Student: The target is a rhodanese domain-containing protein from Candidatus Campbellbacteria: MSEKIKSISAEEFKEKLGSGEFILVDVRAQSEHDQIKIAESIVVDVTSSDFLENLKKLDKSKKYLIYCASGARSGHTLSIMEEEGFAEAYDLDGGIMNYE

The starting minibinder is: SEEEEERRRRREYEELLRELERLRRSKDERVRRRAERLIELLKEIERRKERLEREGKTRSREYAELLDEMLMVRLVAEGQIPDVVPDDLRRRLQ

Tutor: Every structure and binding effect here is computed rather than measured.

Student: Binder R61 rests against target G94 and M97, while binder E69 touches target A72 and hydrogen-bonds to H76. How would R61N/E69R change predicted engagement?

Tutor: It greatly weakens predicted engagement, leaving no reliable pose. Shortening residue 61 or reversing the charge at 69 could be responsible.

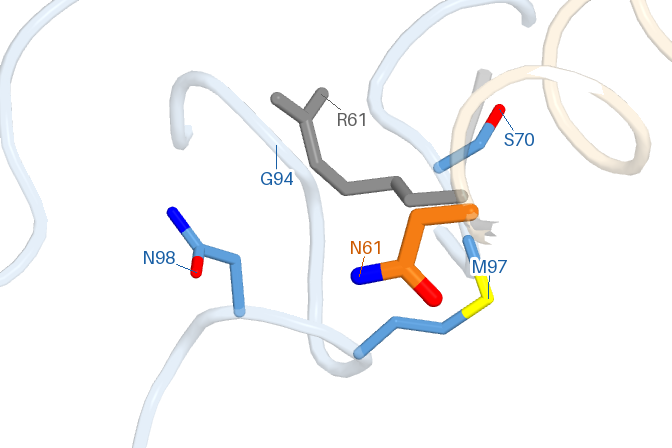
R61N near target S70, G94 and M97, with the old side chain gray, the new one orange and target residues blue. In every panel, a dashed line is a polar contact in that particular model; the text follows the consensus of the predictions, so the two can differ.

Student: Binder Q80 hydrogen-bonds to the target backbone at T47 and S48, and binder V84 contacts target S79, I80 and E83. Is modelled binding preserved with Q80R/V84R?

Tutor: No, modelled binding is sharply reduced, and the binder's placement is uncertain. Arginine may suit valine's partly nonpolar site poorly, though this design doesn't separate the mutations.

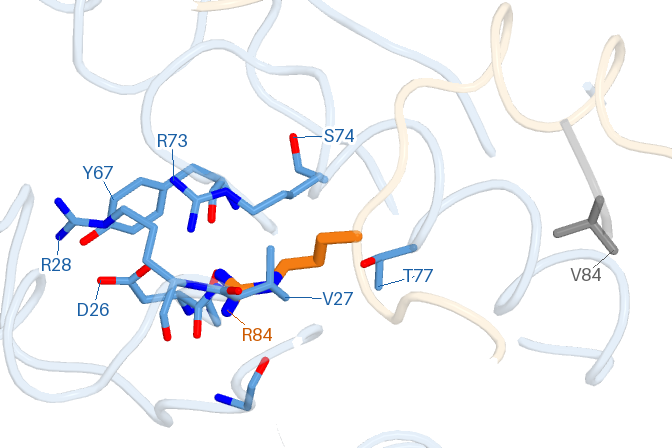
V84R overlaid on the baseline pose, with target residues including R28, V44 and R73.

Student: Binder L71 touches target T47. Is L71T/V84I, which also changes that valine, predicted to bind more strongly?

Tutor: No, it is predicted to bind far more weakly, without a dependable pose. Threonine may lose leucine's reach, or isoleucine may fit awkwardly.

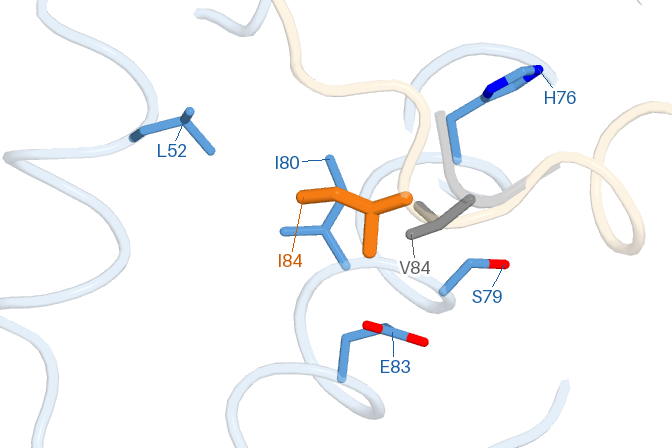
V84I overlaid on the baseline pose, near target S79, I80 and E83.

Student: Binder P86 lies against target S79. Does P86F cost any predicted binding?

Tutor: No, it gains predicted binding and becomes the baseline. F86 makes no lasting target contact, but binder E69 now packs against target H76, binder V85 meets target I80, and binder D88 hydrogen-bonds to target H76. Removing proline may let the binder's fourth helix settle better.

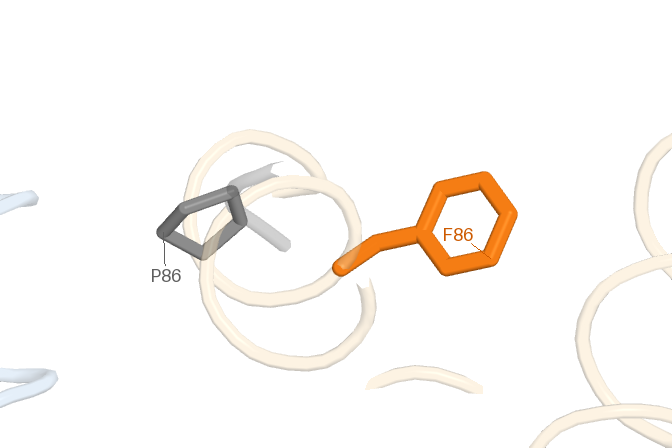
P86F, with the old binder overlaid on the new pose and no target residue close enough to draw.

Student: Binder M72 sits among target V46, R73 and H76. How would M72N change computed engagement?

Tutor: Computed engagement weakens greatly, and no clear pose emerges. Short, polar asparagine probably cannot replace methionine's nonpolar packing.

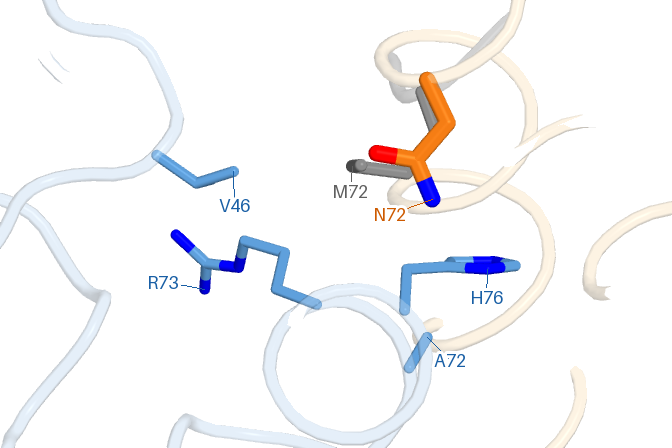
M72N overlaid on the baseline pose, near target V46, R73 and H76.

Student: Binder R48 has no stable target contact, and binder Q80 bonds to the target backbone. Is predicted binding preserved with R48K/Q80R?

Tutor: Preserved and improved in the prediction, so both mutations join the baseline. K48 remains out of steady contact, and R80 keeps the backbone bond to target T47 but not S48. Binder I81 gains target I80, while binder V84 and D88 lose target S79 and H76, respectively. These shifts don't clearly explain the gain, but tolerance of R80 suggests V84R was the earlier problem.

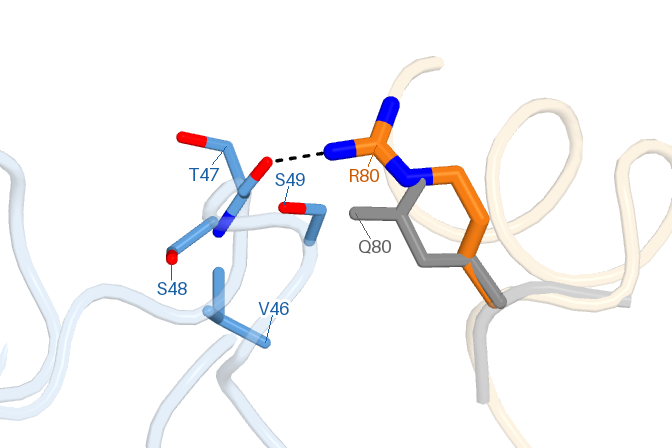
Q80R near target V46, T47, S48 and S49.

Student: Binder D68 hydrogen-bonds to target S70 and forms a salt bridge with R73. Binder P82 touches target L52 and I80. Is D68N/P82I predicted to bind more strongly?

Tutor: No, far weaker binding is predicted, with no trustworthy pose. Neutral asparagine cannot form the salt bridge, and losing proline may loosen the binder's loop. Either could matter.

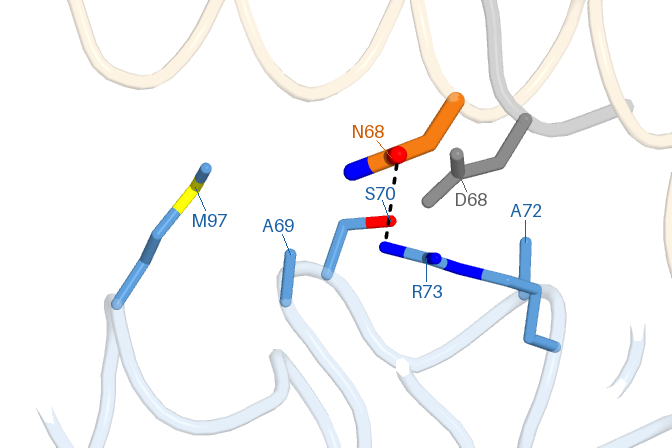
D68N near target S70, A72 and R73.

Student: Binder R59 grazes target M97, and binder R92 hydrogen-bonds to the backbone of target G71. Does R59V/R92Y cost any modelled binding?

Tutor: Yes, modelled binding falls. V59 still brushes target M97, but Y92 holds no steady contact, making the lost backbone bond a plausible cause.

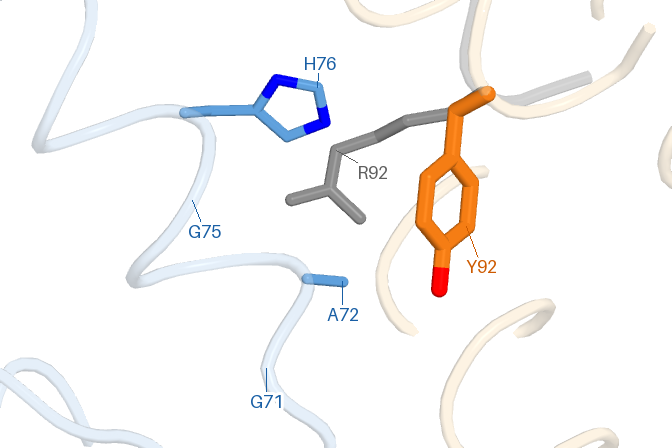
R92Y near target G71, A72 and H76.

Student: Binder V84 now touches target I80 and E83. How would V84F change predicted engagement?

Tutor: It leaves predicted engagement about unchanged, so the baseline keeps valine. F84 retains those contacts and adds target S79, while binder R92 meets target H76. The ring apparently fits without adding much.

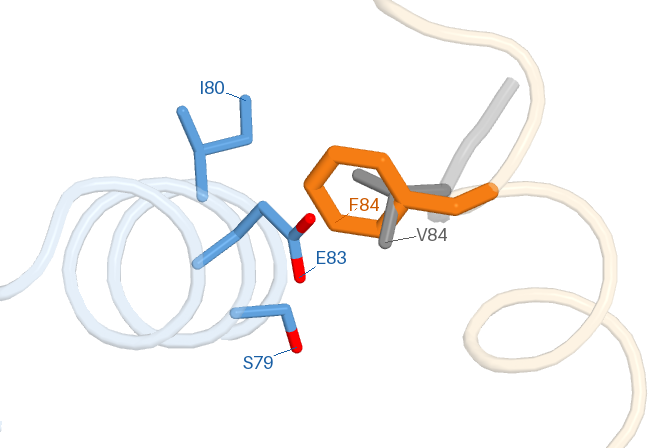
V84F near target S79, I80 and E83.

Student: Binder I81 contacts target F51 and I80, and binder L89 contacts target H76. Is computed binding preserved with I81L/L89M?

Tutor: Computed binding is preserved and improved, making this design the baseline. L81 lies against target V46 and F51, and M89 stays on target H76. Binder R61 gains a hydrogen bond to target S70's backbone, and binder V84 and D88 regain target S79 and H76, respectively. The reshaped nonpolar side chains may seat the binder better, though neither earns the credit alone.

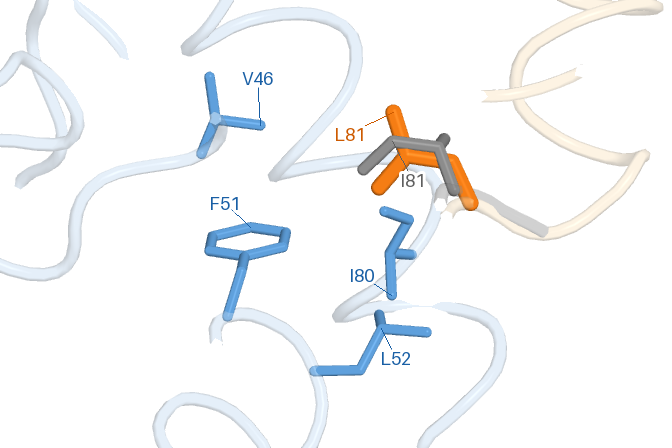
I81L near target V46, F51 and I80.

Student: Binder A64 touches target M97, and binder D68 pairs with target S70 and R73. Is A64I/D68H predicted to bind more strongly?

Tutor: No, predicted binding is much weaker, and the pose is unresolved. Isoleucine may crowd target M97, and histidine lacks the negative charge that complements target R73.

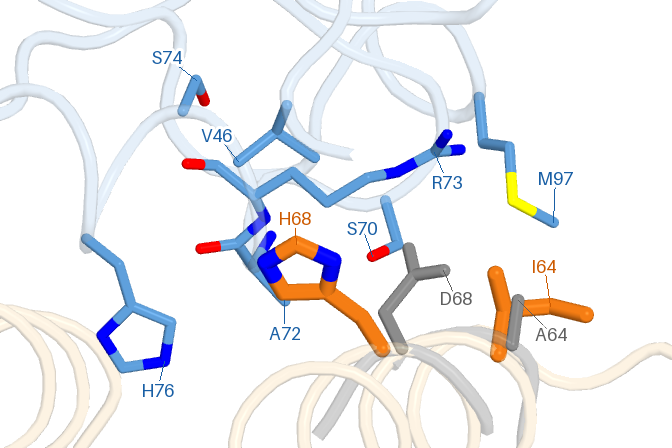
A64I/D68H overlaid on the baseline pose, near target S70, R73 and M97.

Student: Binder A64 meets target M97, binder E69 bonds to target H76, and binder M72 touches target V46 and H76. Does A64S/E69T/M72Y cost any predicted binding?

Tutor: Yes, the predicted loss is large, with no convincing placement. Tyrosine may be too bulky for methionine's site, or threonine too short to reach target H76, and serine could also contribute.

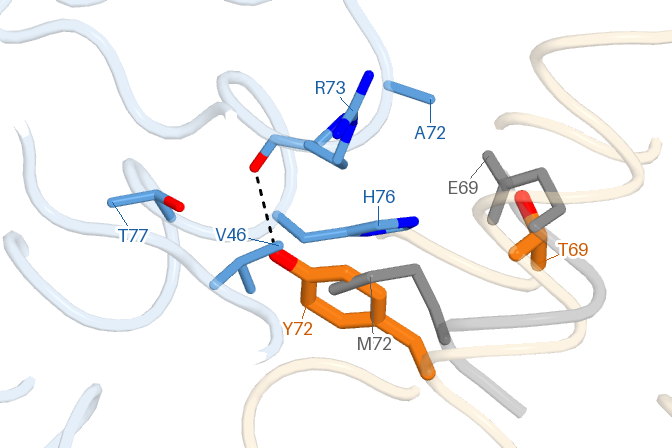
E69T/M72Y near target V46, R73 and H76.

Student: Binder D68 holds the salt bridge to target R73, and binder L81 contacts target V46 and F51. How would D68V/L81F change modelled engagement?

Tutor: Modelled engagement weakens severely, leaving the pose in doubt. Losing aspartate's charge is again a likely cause, although phenylalanine could also crowd the loop.

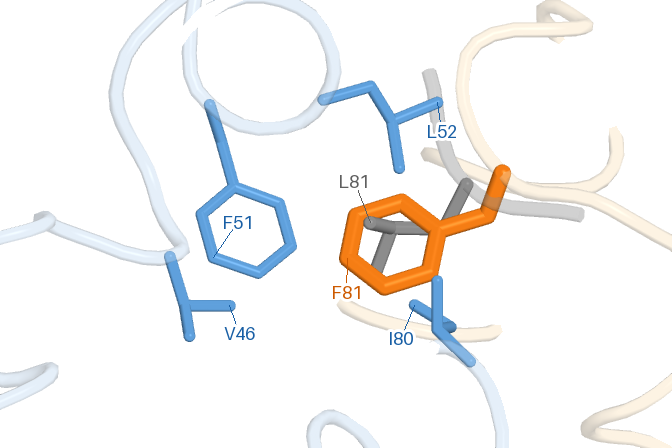
L81F near target V46, F51 and I80.

Student: Binder S60 skims target M97, and binder L71 rests on target T47. Is predicted binding preserved with S60G/L71M?

Tutor: Yes, it is essentially preserved in the prediction, and the baseline stays. G60 still skims target M97, and M71 reaches target R73 as well as T47. Neighboring packing increases, but binder R61 loses its bond to target S70, so the changes may cancel.

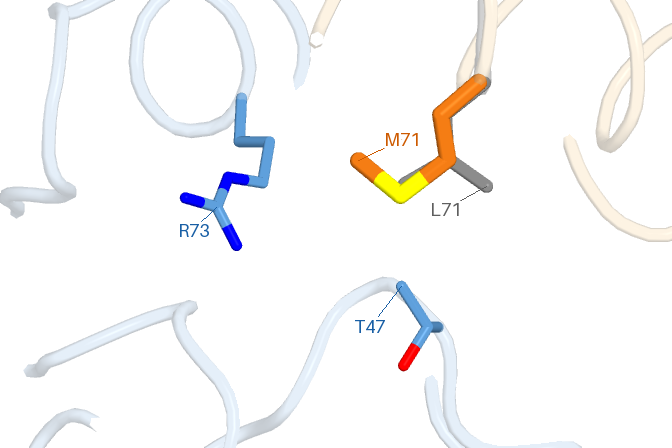
L71M near target T47 and R73.

Student: Binder E6 and F86 lack steady target contacts, while binder V84 touches target S79, I80 and E83. Is E6I/V84F/F86I predicted to bind more strongly?

Tutor: Yes, stronger binding is predicted, and this becomes the baseline. F84 keeps valine's partners, while I6 and I86 make no lasting contact. Binder R92 gains a backbone bond to target G71 and packing against H76, and binder L81 loses target V46. V84F alone was neutral earlier, so the gain may involve the other mutations, perhaps through repositioning of the fourth helix.

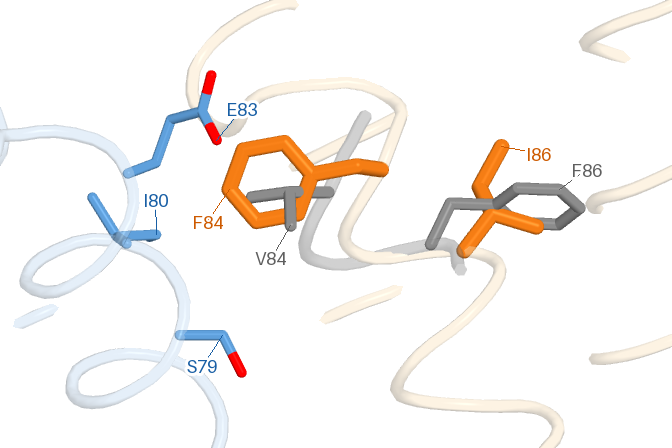
V84F/F86I with target S79, I80 and E83.

Student: Binder E69 hydrogen-bonds to target H76, and binder D88 to target S79. Does E69R/D88E cost any computed binding?

Tutor: Yes, computed binding drops greatly. Yet R69 bonds to target H76 and touches A72, and E88 bonds to target H76 and S79. Elsewhere, binder R61 loses target S70, and binder V85 loses target I80. The contacts hardly explain so large a drop, but both designs containing E69R fare badly, casting suspicion on the charge reversal.

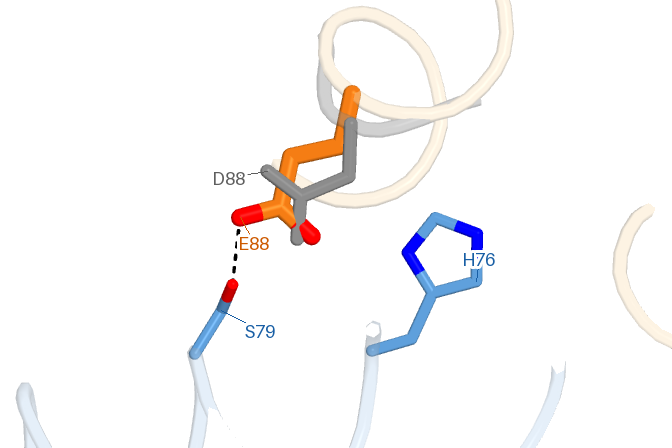
D88E near target H76 and S79.

Student: Which design is best overall?

Tutor: The one carrying E6I/R48K/Q80R/I81L/V84F/P86I/L89M. It is predicted to bind far better than the start, with a confidently modelled interface: SEEEEIRRRRREYEELLRELERLRRSKDERVRRRAERLIELLKEIERKKERLEREGKTRSREYAELLDEMLMVRLVAEGRLPDFVIDDMRRRLQ

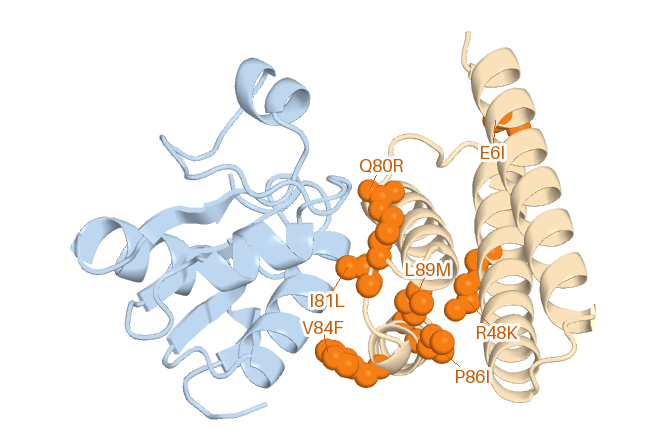
The final complex, with the target pale blue, the binder pale orange and side chains that differ from the start as orange spheres.

Student: What does this target want from a binder?

Tutor: On the binder's third helix, the predictions favor aspartate at 68 for target S70 and R73, glutamate at 69 for target H76, and flexible, nonpolar methionine at 72 against target V46 and H76. Long R61 and small A64 on the binder cover target M97. Of these positions, only 72 is changed in isolation.

In the following loop, they favor a hydrogen-bond donor at 80 for target T47's backbone, leucine at 81 against target F51, and proline at 82 against target L52 and I80. On the fourth helix, they favor nonpolar side chains at 84, 85 and 89 along target H76 to E83, phenylalanine or isoleucine over proline at 86, and arginine at 92 for target G71's backbone.

They disfavor removing the charge at binder position 68, putting a short polar residue at 72, and probably placing arginine at 69 or 84.